Mutating a nanobody against ADP-ribosylation factor 3

The nanobody covers a mostly helical surface of ADP-ribosylation factor 3, where acidic and basic side chains lie alongside a small hydrophobic patch. Every structure and outcome described here is a computed prediction, and none has been tested in the laboratory.

Target sequence: MGNSISKVLGKLFGSKEMKILMLGLDKAGKTTILYKLKLNKIKTSTPTVGFNVETVTYKNVKFNMWDVGGQQRLRPLWRHYFPATTALIFVIDSSARNRMEEAKEELYSIIGEKEMENVVLLVWANKQDLKDAMKPQEVSDFLELEKNLKNQPWCVIGSNALSGQGLVEGLSWISNNTNVPKK

Starting nanobody sequence: QVQLQESGGGLVQAGGSLRLSCAASGRTSDLRQMGWFRQAPGKEREFVAAVSRRFDVTYNADSVKGRFTISRDNAKNTVSLQMNSLKPEDTAVYYCAASEYAPRYSDDYDYWGQGTQVTVSS

Residues are numbered sequentially along each chain, not by an antibody scheme. Mutations are always in the nanobody, whose binding loops are CDR1, CDR2 and CDR3. Each variant is built from and compared with the reference, the best design so far, which is initially the starting nanobody.

Q: What consequence do A102T and Y105R, both in CDR3, have for binding?

A: Predicted binding becomes stronger, and this variant becomes the reference. Thr102 keeps alanine's packing and backbone hydrogen bond with target Ser109. Tyr105 hydrogen-bonds to target Glu105, whereas Arg105 offers it both a salt bridge and a backbone hydrogen bond. Elsewhere, binder Asp30 loses its salt bridge to target Lys114. The new charge pair is a plausible source of the gain, but the two mutations are not tested separately.

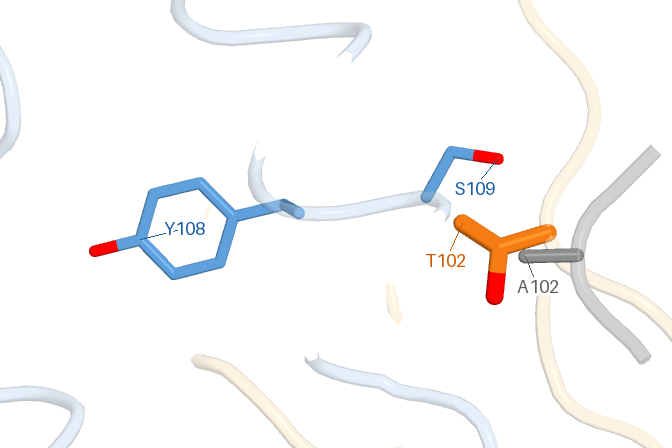
A102T, with the old side chain in gray, the new one in orange, and target Tyr108 and Ser109 in blue. Each close-up shows one of several predicted models, with close polar atoms joined by dashes; the text counts only contacts that most of the models share.

Q: Can F55N with D56N, in CDR2, be regarded as beneficial for engaging the target?

A: No, the pair is predicted to be highly detrimental, and the reference stands. Phe55 rests against target Tyr108, Ile111, Gly112, Asn148 and Leu149, while Asp56 forms a salt bridge with target Lys147. Two asparagines remove an aromatic ring and a charge at once. Either loss could matter, but the variant cannot be placed reliably on the target.

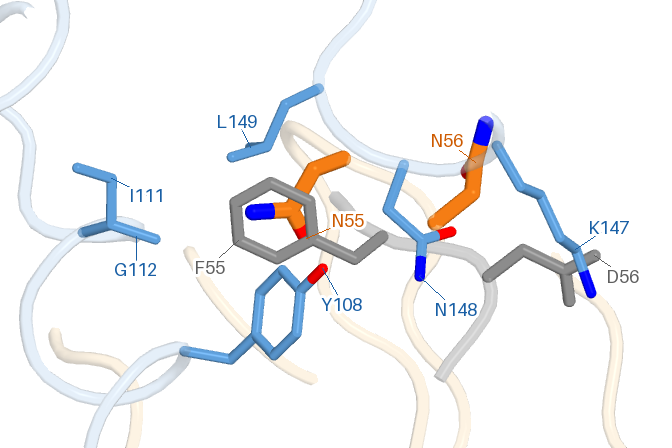
F55N and D56N with target Tyr108, Ile111, Lys147, Asn148 and Leu149.

Q: So if I introduce Y59H in CDR2 and S106I in CDR3, does binding go down?

A: Yes, predicted binding drops sharply, and neither mutation is kept. Tyr59 lies against target Glu105, and Ser106 only grazes target Gln72. Histidine may pack less well, or branched isoleucine may crowd the loop, but no trustworthy bound structure emerges to decide between them.

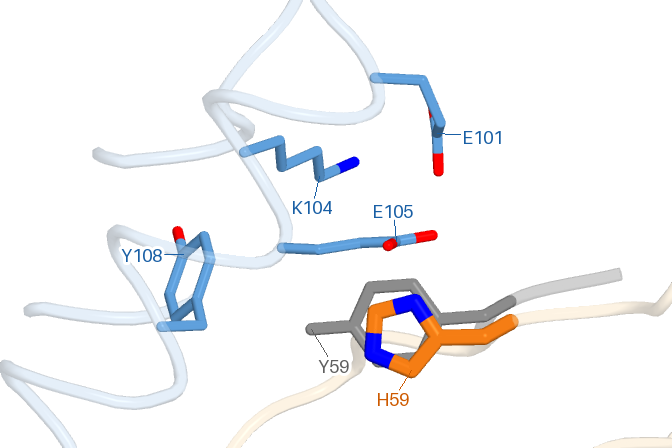
Y59H with target Glu101, Lys104, Glu105 and Tyr108.

Q: Do R32Y in CDR1 and T102S in CDR3 weaken or strengthen binding?

A: They greatly weaken modelled binding and are discarded. Arg32 hydrogen-bonds to the backbone of target Gly112, and Thr102 sits against target Ser109. The variant trades a flexible cation for a bulky ring and removes threonine's methyl group. Its placement is too uncertain to show which change does the harm.

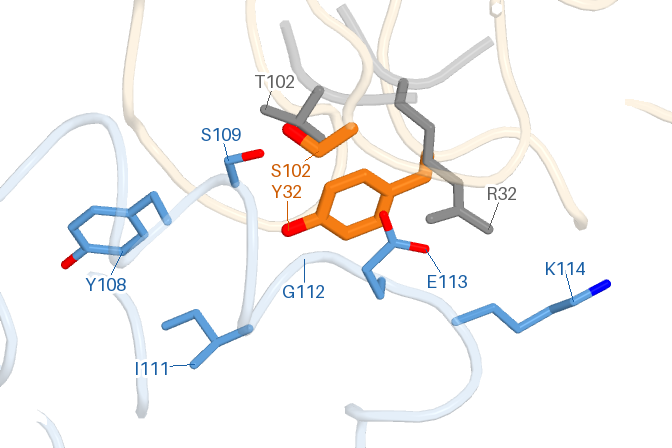
R32Y and T102S with target Ser109, Gly112, Glu113 and Lys114.

Q: Do R54S in CDR2 and D107G in CDR3 improve binding?

A: No, they make predicted binding worse, so the reference is unchanged. Arg54 hydrogen-bonds to target Gln152 and the Ile111 backbone, while Asp107 touches target Gln72 and forms a salt bridge with target Arg75. Neither short replacement holds a lasting contact. New salt bridges from binder Asp30 and Arg32 apparently fail to make up for the lost reach.

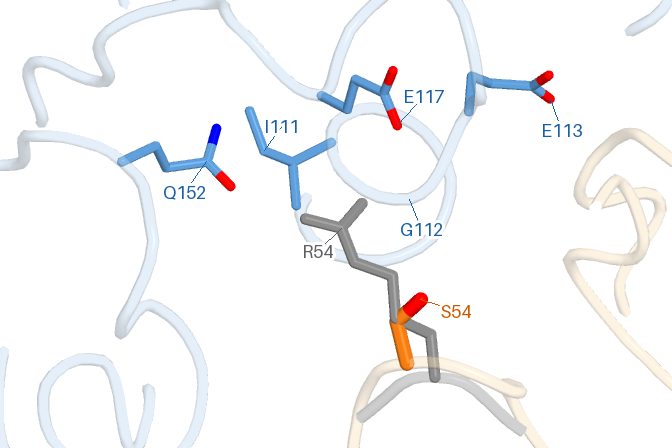
R54S with target Ile111, Gly112, Glu117 and Gln152.

Q: Does R32E make this binder stickier?

A: No, it is predicted to be about equally sticky, and it is not adopted. Glu32 gives up the hydrogen bond to target Gly112, but it also removes a positive charge from beside target Lys114. These effects may roughly cancel in this reference.

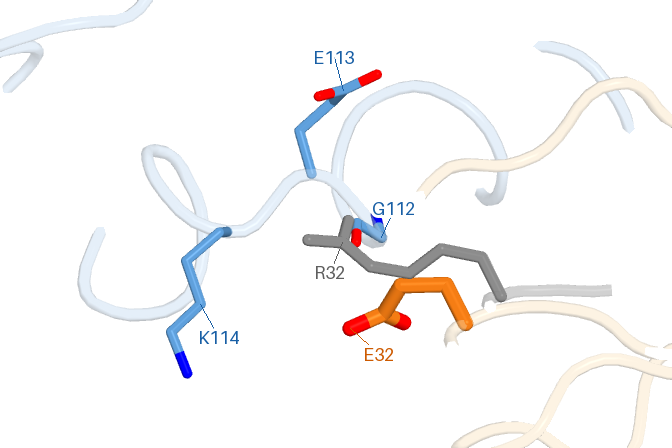
R32E with target Gly112, Glu113 and Lys114.

Q: What consequence does Y101R, in CDR3, have for binding?

A: Predicted binding becomes much stronger, making this the new reference. Tyr101 merely brushes target Arg79 and Glu113. Arg101 lies against both and forms salt bridges with target Glu113 and Glu115, which seem to outweigh repulsion from Arg79. Other binder residues gain too: Arg32 forms a salt bridge with target Glu117, and Thr102 adds contacts with target Ser109 and Gly112.

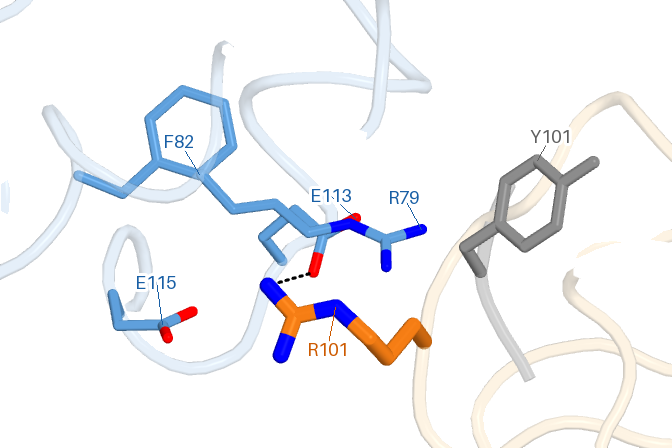
Y101R with target Arg79, Phe82, Glu113 and Glu115.

Q: Can T102A with S106G, in CDR3, be regarded as beneficial?

A: No, the pair is computed to be detrimental and is set aside. Ala102 still holds target Ser109 through packing and a backbone hydrogen bond, but it lacks threonine's hydroxyl and loses the contacts with target Gly112 and Glu113. Neither serine nor glycine at binder position 106 makes a consistent contact here. Suspicion falls on T102A, though this variant alone cannot confirm it.

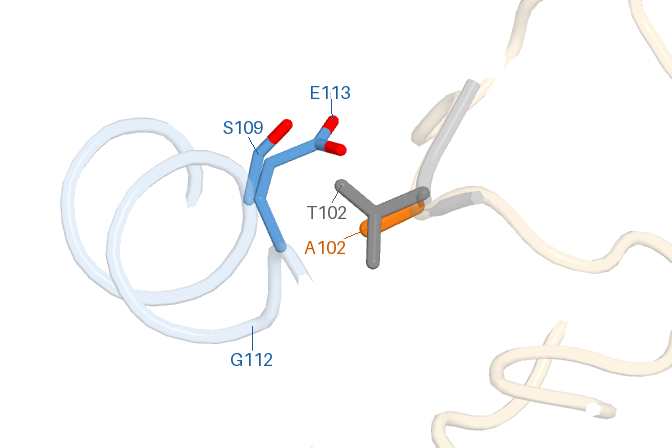
T102A with target Ser109, Gly112 and Glu113.

Q: So if I introduce R32Y alone, does binding go down?

A: Yes, modelled binding drops steeply, and Arg32 stays. Tyr32 still touches target Lys114, but the salt bridge to target Glu117 becomes a hydrogen bond, and the bond to target Gly112 disappears. Binder Arg101 and Thr102 each lose a contact with target Glu113, suggesting that the ring also unsettles CDR3.

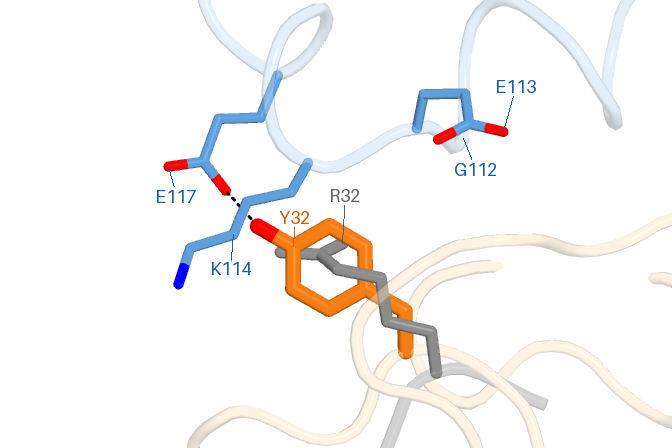
R32Y with target Gly112, Glu113, Lys114 and Glu117.

Q: Does D56Y, in CDR2, weaken or strengthen binding?

A: It weakens predicted binding severely and is rejected. Asp56 has a salt bridge to target Lys147 and a backbone hydrogen bond to target Asn148, whereas Tyr56 finds no stable partner. Binder Thr102 also loses its packing. A small acid appears to suit this site much better than a large neutral ring.

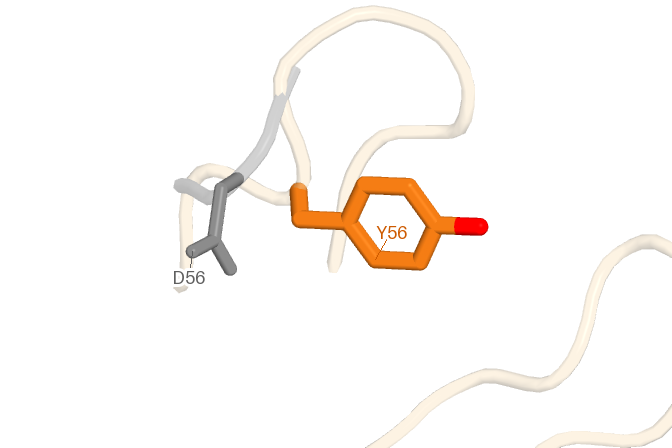
D56Y, with the old binder laid onto the new pose and no target residue close enough to draw.

Q: Does S106G alone improve binding?

A: Yes, predicted binding improves, and the mutation joins the reference. Ser106 has no persistent contact, but the Gly106 backbone hydrogen-bonds to target Gln72, and binder Arg104 gains packing against target Glu106. Glycine's flexibility may let the loop settle closer. Since S106G helps alone, the earlier setback on the same reference can now be traced to adding T102A.

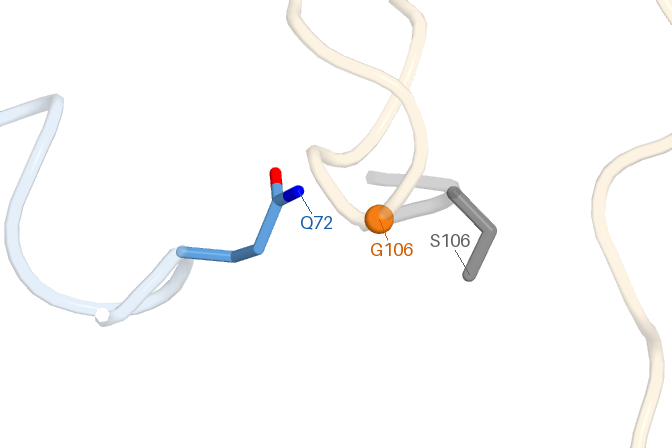
S106G with target Gln72, the old binder laid onto the new pose.

Q: With Gly106 in place, does R32Y make the binder stickier?

A: No, it is expected to be far less sticky, and the reference holds. Tyrosine again forfeits the hydrogen bond to target Gly112 and the charge pairing with target Glu117. A new salt bridge between binder Asp108 and target Arg79 is evidently too little compensation.

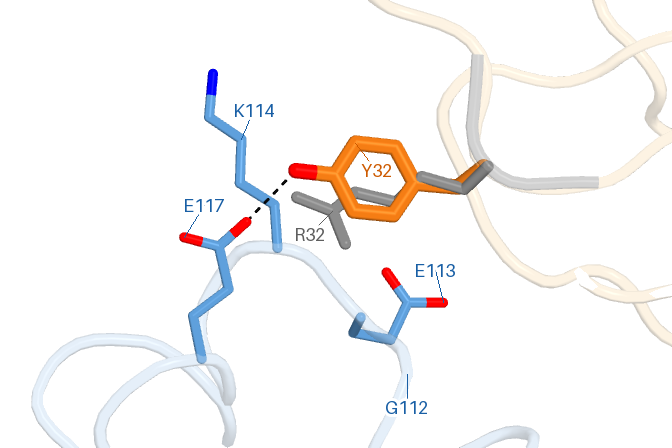
R32Y with target Gly112, Glu113, Lys114 and Glu117.

Q: What consequence do T102S and R104F, in CDR3, have for binding?

A: Computed binding becomes weaker, and neither is carried forward. Phe104 preserves arginine's packing and removes a like charge near target Arg75, but it cannot form the salt bridges to target Glu105 and Glu106. Ser102 retains only some of threonine's hydrogen bonds and no longer touches target Gly112. Either mutation, or both, could be responsible.

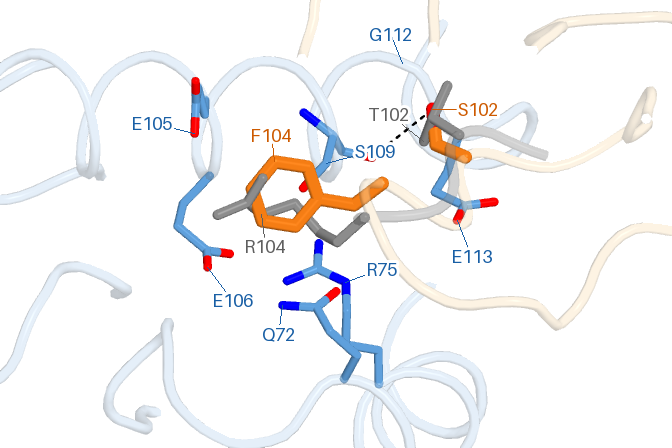
R104F and T102S with target Arg75, Glu105, Glu106, Ser109 and Glu113.

Q: Can R54W with D56H, in CDR2, be regarded as beneficial?

A: No, the predicted effect is very detrimental, and the reference remains. Arg54 hydrogen-bonds to target Gln152, and Asp56 contacts target Lys147 and Asn148. Rings may fit poorly among these polar partners, although the variant yields no dependable binding geometry to check this against.

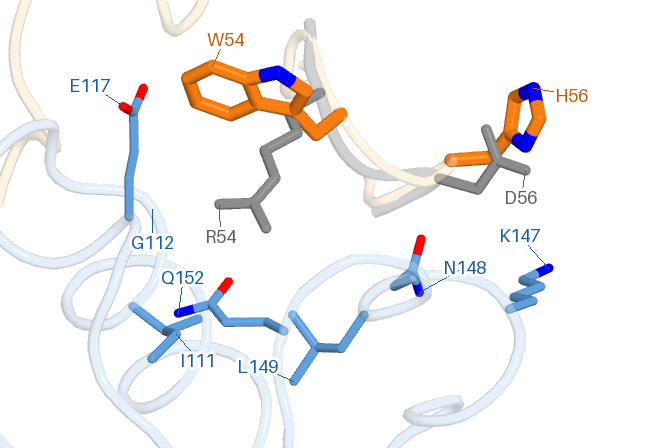
R54W and D56H with target Lys147, Asn148 and Gln152, the variant laid onto the earlier design's pose.

Q: So if I introduce R101Y, does binding go down?

A: Yes, predicted binding falls a long way, so Arg101 is retained. Tyrosine loses the salt bridges to target Glu113 and Glu115 and only skims the surface. Binder Arg32 and Thr102 lose hydrogen bonds as well, supporting the idea that Arg101 steadies the surrounding interface.

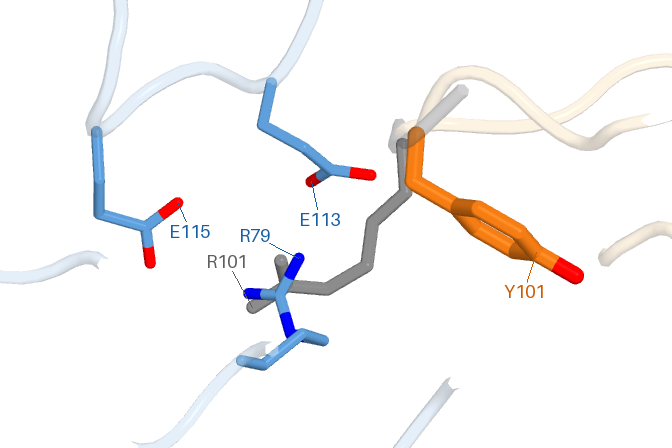
R101Y with target Arg79, Glu113 and Glu115.

Q: Does R101E weaken or strengthen binding?

A: It greatly weakens modelled binding and is not kept. Glu101 turns the repulsion from target Arg79 into a salt bridge, but gives up those to target Glu113 and Glu115. In this mixed-charge site, matching the two acids seems to matter more than matching the one base.

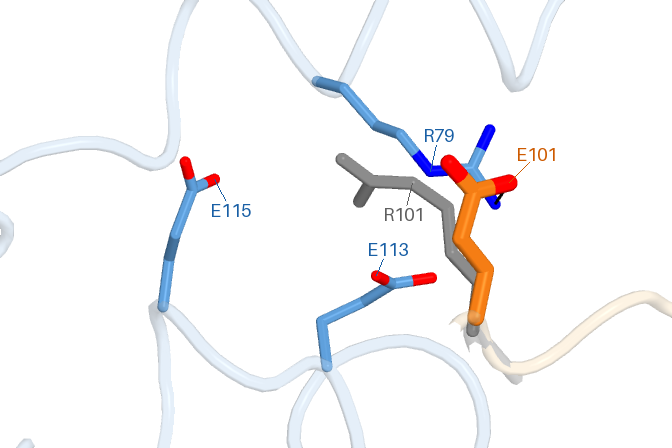
R101E with target Arg79, Glu113 and Glu115.

Q: Do R32K in CDR1 and D107S in CDR3 improve binding?

A: No, they make predicted binding much worse, leaving the reference in place. Lys32 keeps the positive charge, yet loses the salt bridge to target Glu117 and scarcely reaches target Gly112 and Lys114. Ser107 loses aspartate's already faint contacts with target Gln72 and Arg75. Arginine's longer reach and forked guanidinium group may be what is missing, but R32K is not tested alone.

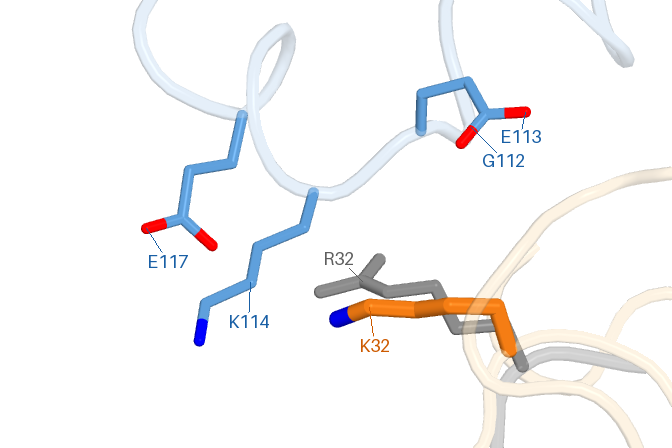
R32K with target Gly112, Glu113, Lys114 and Glu117.

The best design overall carries A102T, Y105R, Y101R and S106G, all in CDR3. It is predicted to bind far better than the starting nanobody, and its interface is modelled with confidence.

Final nanobody sequence: QVQLQESGGGLVQAGGSLRLSCAASGRTSDLRQMGWFRQAPGKEREFVAAVSRRFDVTYNADSVKGRFTISRDNAKNTVSLQMNSLKPEDTAVYYCAASERTPRRGDDYDYWGQGTQVTVSS

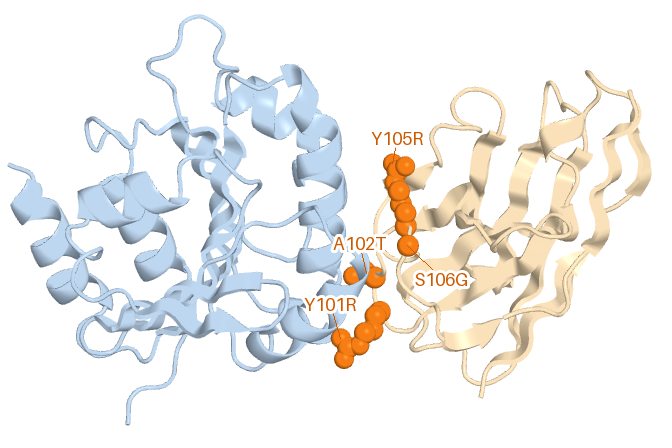
The whole final complex, with the target in pale blue, the binder in pale orange and the side chains that differ from the start as orange spheres.

The predictions favor a binder that meets this target's glutamates with arginines. The clearest case is binder Arg101, paired with target Glu113 and Glu115. With it in place, binder Arg32 reaches target Glu117. Binder Arg104 pairs with target Glu105 and Glu106, and binder Arg105 with target Glu105, though the evidence for these two comes from double mutations. Within the same loop, the predictions favor threonine at 102, for hydrogen bonds and close packing, and glycine at 106, whose backbone meets target Gln72.

In CDR2, they favor a small acid at 56 beside target Lys147. Paired mutations also suggest keeping aromatic Phe55 on the hydrophobic patch, along with Arg54 and Tyr59. They argue against tyrosine at binder positions 32, 56 and 101, glutamate at 101 and alanine at 102.